User: The target is 7-carboxy-7-deazaguanine synthase from unclassified Chloroflexota.

Target sequence: MTSTLPVRPFVRQNRFLVNEIFYSIQGEGASIGLPAIFLRLQVCNLTCDWCDTRYTWDINHPDYNKYREVSVDELVPLLESYPCRRLIITGGEPFLHAAVIEQLLERLGPEWQIEIETNGTLPGRASIRERCQLNISPKLPSAHNRAKAIRPAVLDLLKQSPNPWFKFVVAGQADFEAMVKVIDECGLPQERIIVMPEGQDPTTLAEHALEVVELVKEKGYRLLPRLHVLLYGNRRGV

Starting minibinder: MEAYITEEEALRVARAFRRLMKEKGGSNHADISNVDDAMNFIYGYLDKEDFIQLLDLLIDQYPDEADFFREIKERVEAS

This is the structural model for those sequences.
């Protein structure tokens, strides 16, 4: 049964589709500024217009095929070779790898701090939601996704995990209003909301932040930069 | 959940597809052990048109369960 479903590479039960692994600083969210190992996984279920990692899902991107299959057995010693025990699993959409992530978590000791960067459209697995910091980035209508990008039942499930954070990338007031609608509709807790300006360079980040700063003050949310963009722009692997 | 499918329906659909893949001699897909796995599969790999095609395949292959899959398909087409 080699059905025409789906067009993206299919994730196997015991292997990651790894785009890149690198050691850098967490540039976003509640853990901003902390050194971490980044594991970027291939494949995403969304097609955001402004995605800065299109090579993980856009079949037309020239770097789309630059990933490799890596087993958990191969990955563990590679991760352990780095001088830190914070791992950020990102992508694409990591929860397409949920079963393999669970296997990895069973192999890593309790000293590991694990973060998942997810778009909030997939539940993952219960063990992952319990063990990891969830950095959840719901995609607003301005991303123009073909697939449904806001799934209230999934967000409701994720907000009940022990350590959820909801990060919204906003380009201006219209995005901010759309964000507030999602927050209100899904009952997302105010103290877990992080607003981040959209942009791939420092000038655009500043412009978009200024457009929303007064609204953030009014709502009592957190406004954070995207530190890696300030330092490196859109450079990969840093 | 979604307007056209419940979690329990998603689990049953995903498991039926997994069973079909095993019967046809292929087994590269991740196991569908629970509702989370089913939702990851359906929301992660299938747009609306793909989901309809999967339901049509299941209707054809499992006539004794076809009414269940047809009911879901009708809801999906109407959404």
């Amino acid at each position: 049964m080699t059905s025409t479903l789906p067009v993206r590479p299919f994730v196997r039960q015991n292997r990651f589709l790894v785009n890149e692994i690198f050691y850098s600083i967490q540039g976003e969210g509640a853990s901003i500024g902390l050194p971490a190992i980044f594991l970027r996984l291939q494949v995403c279920n969304l097609t955001c217009d402004w995605c800065d990692t299109r090579y993980t899902w856009d079949i037309n991107h020239p770097d789309y095929n630059k990933y490799r299959e890596v087993s958990v057995d191969e990955l563990v010693p590679l991760l352990e070779s780095y001088p830190c025990r914070r791992l950020i699993i990102t992508g694409g959409e990591p929860f397409l790898h949920a079963a393999v992530i669970e296997q990895l978590l069973e192999r890593l000791g309790p000293e590991w701090q694990i973060e998942i960067e997810t778009n909030g459209t997939l539940p993952g697995r219960a063990s992952i939601r319990e063990r990891c910091q969830l950095n959840i980035s719901p995609k607003l209508p301005s991303a123009h996704n073909r697939a449904k990008a806001i799934r209230p039942a999934v967000l409701d499930l994720l907000k009940q995990s022990p350590n959820p954070w909801f990060k919204f990338v906003v380009a201006g007031q219209a995005d901010f209003e759309a964000m507030v609608k999602v927050i209100d509709e899904c009952g997302l807790p105010q103290e877990r909301i992080i607003v981040m300006p959209e942009g791939q360079d420092p000038t655009t980040l500043a412009e978009h932040a200024l457009e929303v700063v007064e609204l953030v003050k009014e709502k009592g949310y957190r406004l954070l930069p995207r530190l890696h963009v300030l330092l490196y722009g859109n450079r990969r692997g840093v | 959940m979604e307007a056209y499918i419940t979690e329990e329906e998603a689990l049953r659909v995903a498991r039926a597809f997994r069973r079909l893949m095993k019967e046809k001699g292929g087994s590269n897909h991740a196991d569908i052990s629970n509702v989370d796995d089913a939702m990851n599969f359906i929301y992660g790999y299938l747009d609306k048109e793909d989901f309809i095609q999967l339901l049509d395949l299941l209707i054809d292959q499992y006539p004794d369960e076809a009414d269940f899959f047809r009911e879901i398909k009708e809801r999906v087409e109407a959404s």

Expert: All structures and effects of sequence changes here come from predictions, not measurements.

User: The first trial gives the binder valine in place of Met21, tyrosine in place of Phe41 and aspartate in place of Gly44. Met21 has no steady target contact, Phe41 grazes target Phe10, and Gly44 brushes target Asn45, Leu96 and Leu122. What happens?

Expert: Computed binding goes down sharply, with no reliable placement, so the start remains the working design. Aspartate may sit poorly beside leucines, but its effect is not isolated.

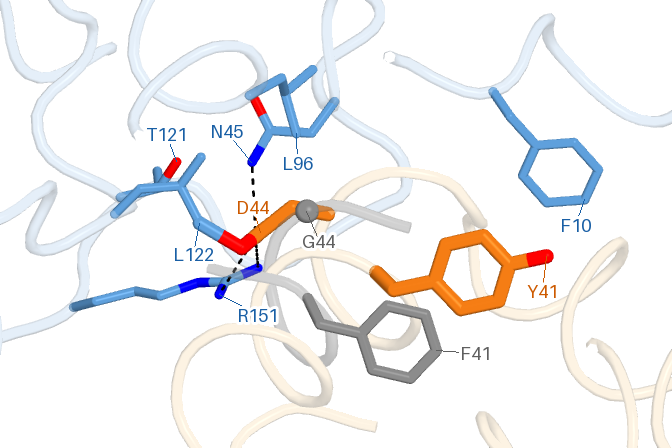
Aspartate in place of Gly44 and tyrosine in place of Phe41 near target Phe10 and Leu96, with old side chains gray, new ones orange and target residues blue. Throughout, dashed lines are the polar contacts of just the one model drawn; the text goes by what most predictions agree on, which may be fewer bonds.

User: What about aspartate in place of Glu2, lysine in place of His29 and arginine in place of Asn40? Glu2 forms salt bridges with target Lys148 and Arg151, and His29 rests on target Phe10. Asn40 lies against target Pro123 and Gly124, hydrogen-bonding to the latter's backbone.

Expert: This set badly underperforms in silico and is dropped. No dependable pose emerges, and any of the three could be responsible.

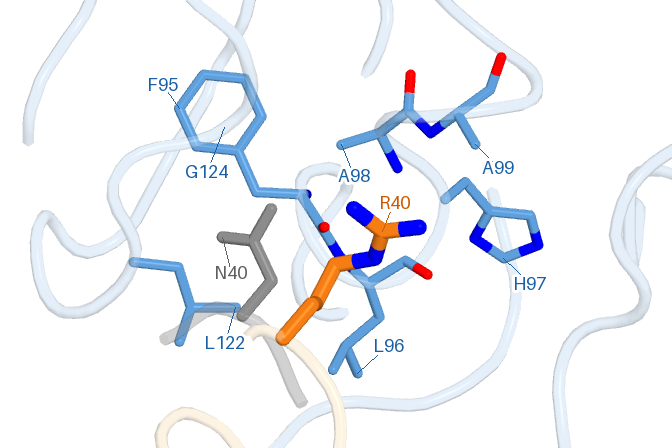
Arginine in place of Asn40, overlaid on the earlier pose near target Leu122 and Gly124.

User: And only tyrosine in place of Asn40, the partner of target Gly124?

Expert: Computed binding falls steeply, leaving no trustworthy pose, so asparagine stays. The ring probably cannot fit where the small amide meets the target backbone.

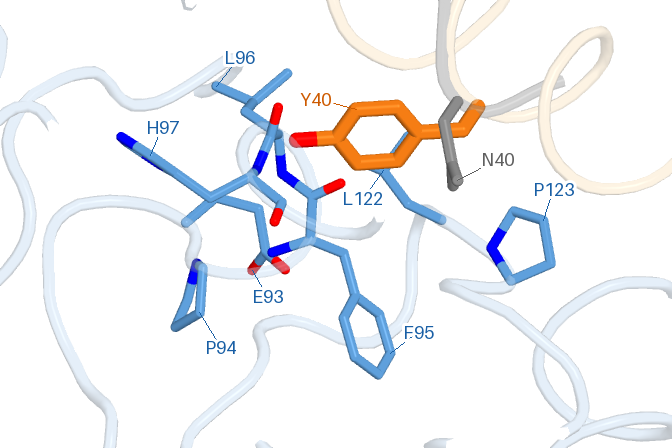
Tyrosine in place of Asn40, overlaid on the earlier pose near target Phe95 and Pro123.

User: Next come arginine in place of Ala30, glycine in place of Tyr45 and isoleucine in place of Leu54. Ala30 skims target Val11 and Gln13, and Leu54 skims target Leu5. Tyr45 lies against target Phe10 and Leu96 and hydrogen-bonds to Val11's backbone.

Expert: The trio underperforms heavily in silico, without a convincing pose, and is discarded. Losing tyrosine's ring and hydroxyl is one plausible cause.

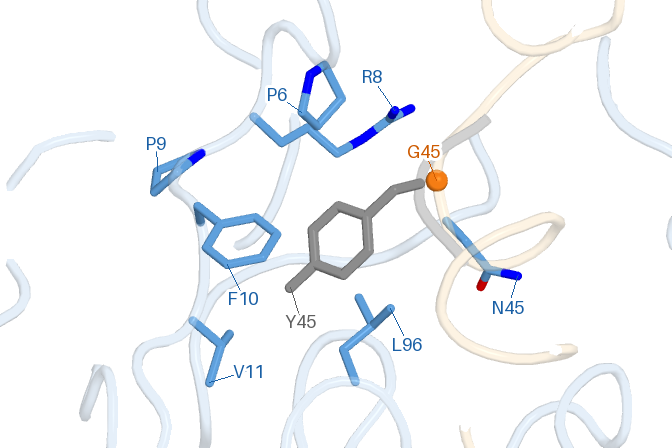
Glycine in place of Tyr45, overlaid on the earlier pose near target Phe10, Val11 and Leu96.

User: How about serine in place of Met39, which leans on target Pro123 from helix 2?

Expert: Computed binding is about level, so methionine stays. Serine still meets Pro123, though binder Tyr43 loses target Val154. A long side chain seems unnecessary here.

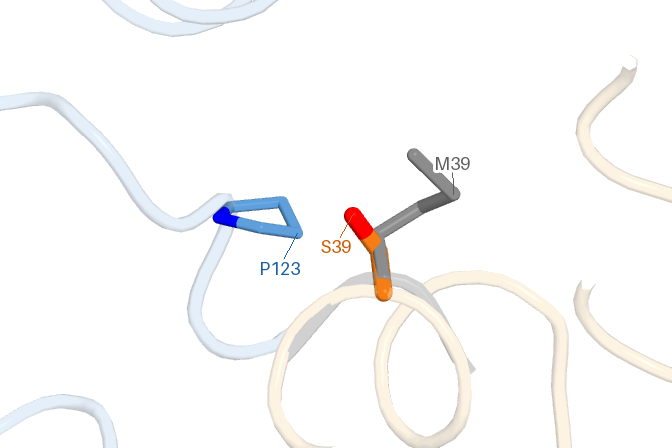
Serine in place of Met39 beside target Pro123.

User: And leucine in place of His29, the loop residue against target Phe10?

Expert: Computed binding goes up, making this the working design. Leucine keeps that contact, binder Asn28 and Ala30 gain backbone-to-backbone hydrogen bonds with target Gln13 and Val11 respectively, and binder Tyr45 bonds to target Pro9's backbone. A nonpolar neighbor may suit Phe10 better, helping the two loops align.

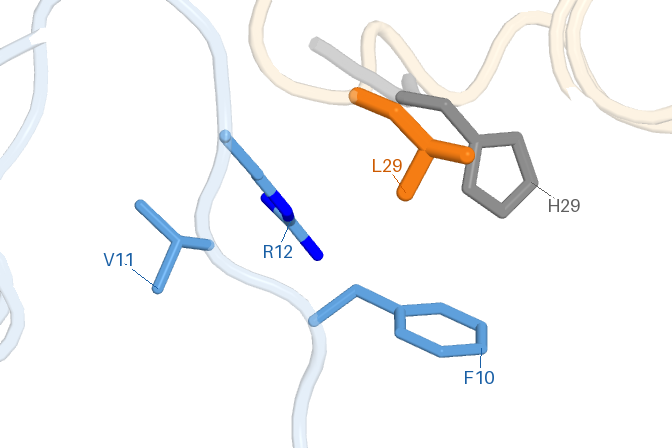
Leucine in place of His29 beside target Phe10 and Val11.

User: What follows from arginine in place of Lys24, glutamine in place of Ser33 and phenylalanine in place of Leu46? Lys24 lacks steady target contact, while Ser33 and Leu46 just reach target Arg125 and Arg8 respectively.

Expert: The combination outperforms the working design in silico, and all three carry forward. Phe46 settles against target Pro6, Arg24 has no steady partner, and Gln33 only grazes Arg125. Binder Asp36 loses its bond to target Ala126, and binder Tyr43 its contact with target Val154. Aromatic packing on proline may explain the gain, but no trial separates it.

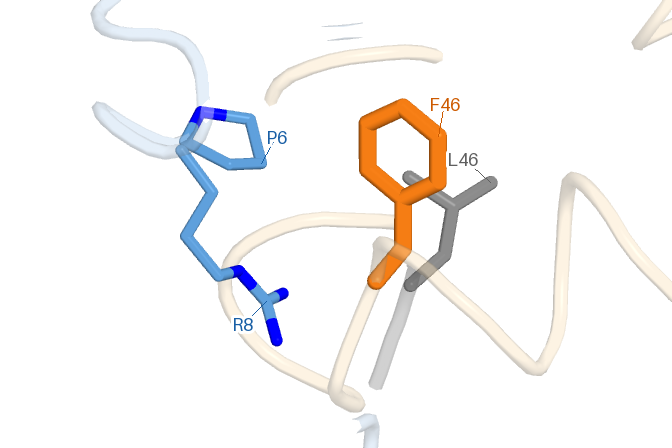
Phenylalanine in place of Leu46 beside target Pro6 and Arg8.

User: And tryptophan in place of Glu2, which now only brushes target Lys148?

Expert: Computed binding hardly moves, so glutamate remains. Tryptophan finds no steady contact, suggesting this position contributes little.

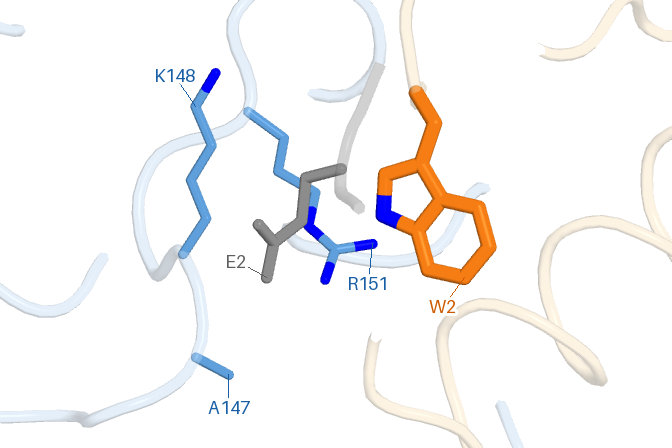
Tryptophan in place of Glu2, with target Lys148 and Arg151.

User: What about glutamine in place of Gly44, in helix 2, lightly touching target Arg8, Asn45, Leu96 and Leu122?

Expert: It underperforms by a wide margin in silico, so glycine stays. Glutamine presses against target Phe10 and Leu96, and the binder shifts. Contacts with target Ala126 and Val154 return, but binder Phe17 leaves Phe10, and binder Tyr45 loses hydrogen bonds to target Arg8 and Pro9. The added side chain probably acts as a wedge.

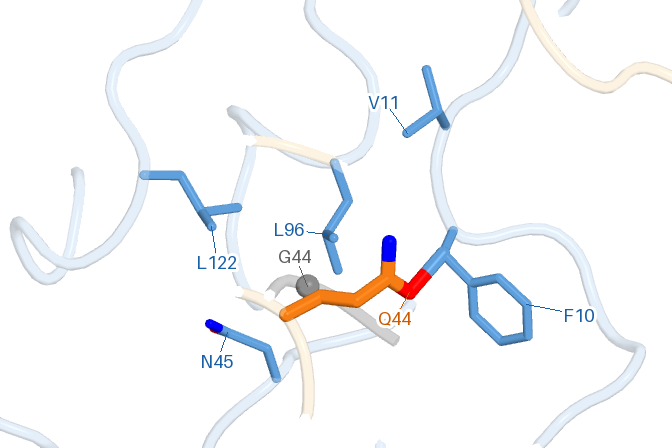
Glutamine in place of Gly44 beside target Phe10 and Leu96.

User: Next are tryptophan in place of Ala30, threonine in place of Asp31 and methionine in place of Tyr45. Ala30 and Asp31 hydrogen-bond to target Val11 and Gln13 respectively. Tyr45 bonds to target Arg8, Pro9 and Val11 while touching Phe10 and Leu96.

Expert: Computed binding goes far down, and none is kept. Trp30 meets target Val11 and Leu96, Thr31 makes only glancing contacts, and Met45 touches target Arg8 and Phe10 without tyrosine's hydrogen bonds. Binder Asn28 loses its bond to Gln13, though binder Asp36 regains target Ala126. The new packing apparently cannot replace the lost bonds.

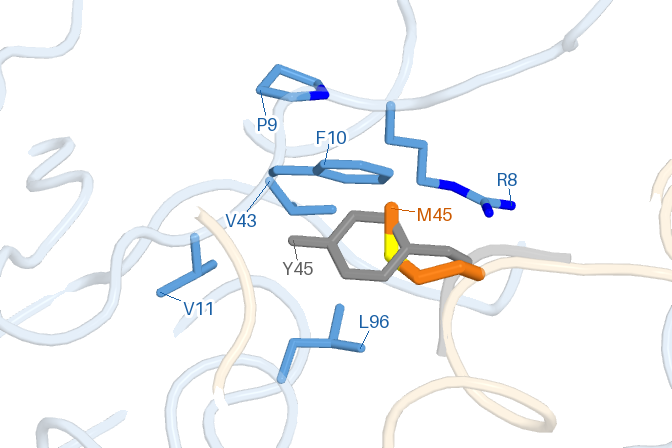
Methionine in place of Tyr45 beside target Arg8 and Phe10.

User: How does the current working design take tyrosine in place of Asn40, still against target Pro123 and Gly124?

Expert: It again underperforms severely in silico, with no reliable pose, and the change is dropped. The contacts gained elsewhere do not appear to compensate.

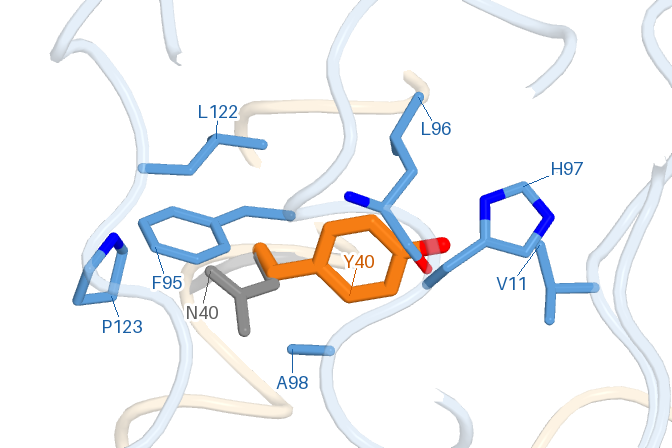
Tyrosine in place of Asn40, overlaid on the earlier pose near target Leu96 and Pro123.

User: Consider histidine in place of Asn28, glutamine in place of Asp36 and leucine in place of Asp37. Asn28 pairs backbones with target Gln13. Asp36 touches target Pro123 and Arg125 and forms a salt bridge with Arg129, while Asp37 forms one with Arg125.

Expert: Computed binding drops greatly and the placement becomes uncertain, so all are discarded. Removing two negative charges facing arginines is a likely cause, though histidine may contribute.

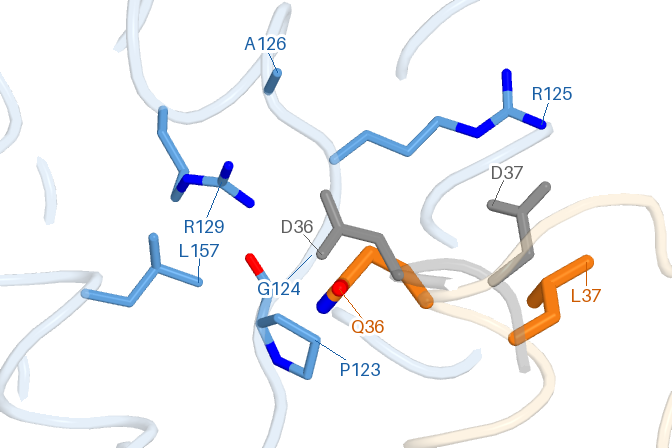
Glutamine in place of Asp36 and leucine in place of Asp37, overlaid on the earlier pose near target Arg125 and Arg129.

User: And glutamine in place of Asn40, at the hydrogen bond to target Gly124?

Expert: The variant strongly underperforms in silico, lacks a dependable pose and is set aside. Glutamine offers the same amide one carbon farther out, so reach seems to matter.

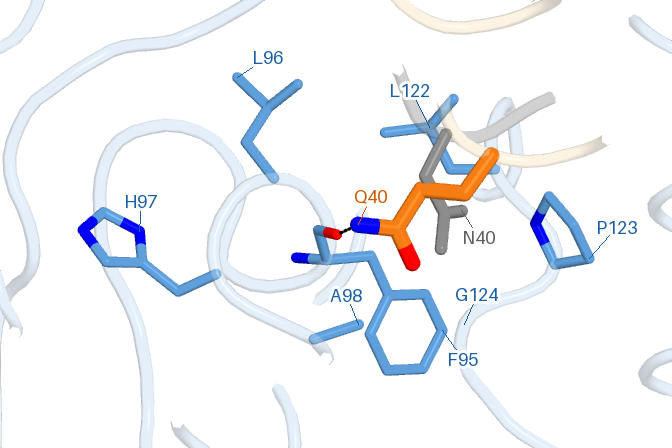
Glutamine in place of Asn40 near target Pro123 and Gly124.

User: What about tryptophan in place of Gly44, which skims target Arg8, Asn45, Leu96 and Leu122?

Expert: Computed binding goes down drastically, with no credible placement, and glycine stays. As with aspartate and glutamine, there is probably too little room.

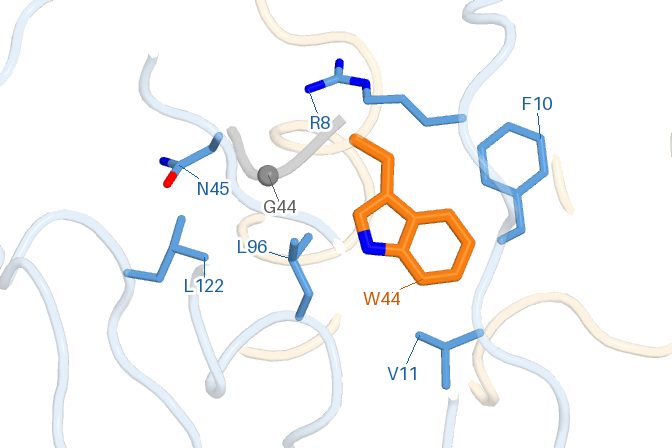
Tryptophan in place of Gly44, overlaid on the earlier pose near target Asn45 and Leu96.

User: Now take glycine in place of Ser27, methionine in place of Asn40 and phenylalanine in place of Tyr43. Ser27 touches target Arg12, and Asn40 bonds to target Gly124. Tyr43 rests on target Arg151, its backbone bonding to target Asn45.

Expert: Together they greatly underperform in silico, give no settled pose and are dropped. That fits the other Asn40 replacements, although the accompanying changes may also hurt.

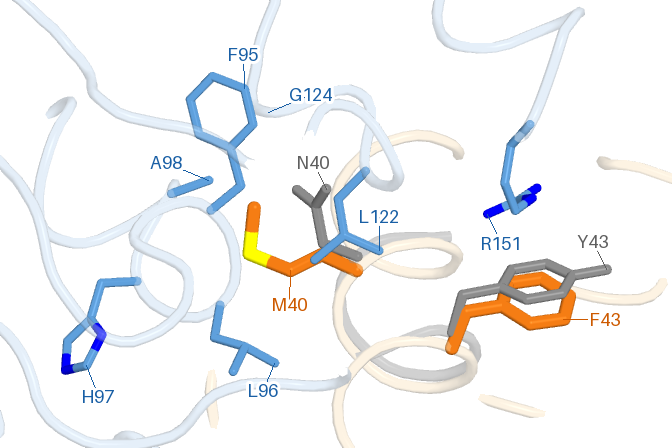
Methionine in place of Asn40 and phenylalanine in place of Tyr43, overlaid on the earlier pose near target Gly124 and Arg151.

User: And isoleucine in place of Ser27, the loop residue against target Arg12?

Expert: Computed binding goes up, and the change is kept. Isoleucine meets the same arginine, perhaps covering its hydrocarbon stretch better, but the contacts alone do not explain the gain.

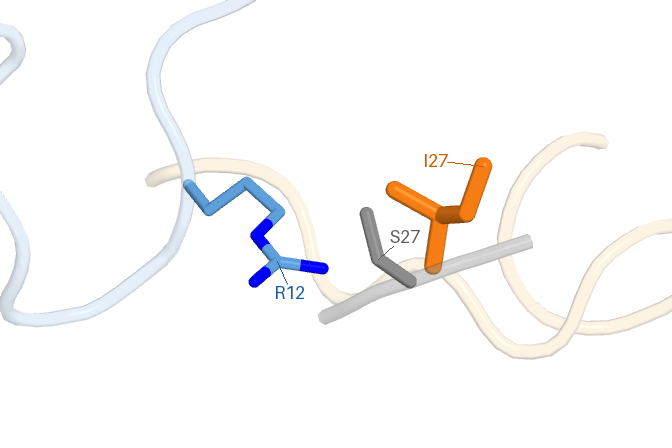
Isoleucine in place of Ser27 beside target Arg12.

User: Which design is best overall, and what does this target want?

Expert: The working design, now carrying Arg24, Ile27, Leu29, Gln33 and Phe46, far outperforms the start in silico: MEAYITEEEALRVARAFRRLMKERGGINLADIQNVDDAMNFIYGYFDKEDFIQLLDLLIDQYPDEADFFREIKERVEAS

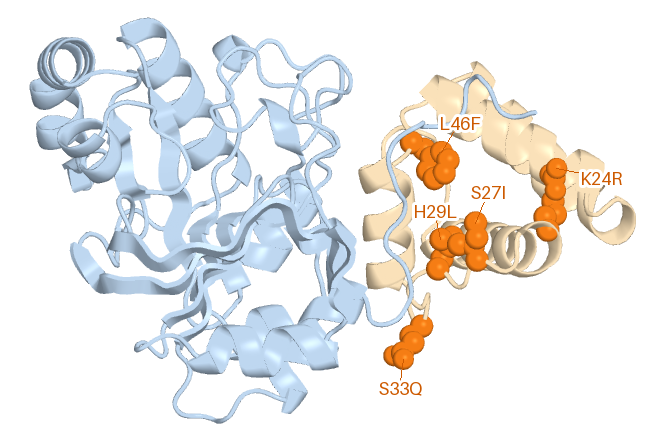
The final complex, with the target pale blue, the binder pale orange and changed side chains as orange spheres.

The predictions favor nonpolar binder residues along the target's N-terminal loop: Ile27 against Arg12, Leu29 against Phe10 and, less certainly, Phe46 against Pro6 and Phe10. Backbone hydrogen bonds from binder positions 28, 30 and 31 hold the same loop, as do the ring and hydrogen bonds of binder Tyr45.

In binder helix 2, they favor the short amide of Asn40 at target Gly124, glycine at 44 and probably acidic residues at 36 and 37, facing target Arg129 and Arg125. Binder positions 2 and 39 look more tolerant. They argue against lengthening residue 40, adding bulk at 44 and, on evidence from combined changes only, replacing Tyr45 or neutralizing the aspartate pair.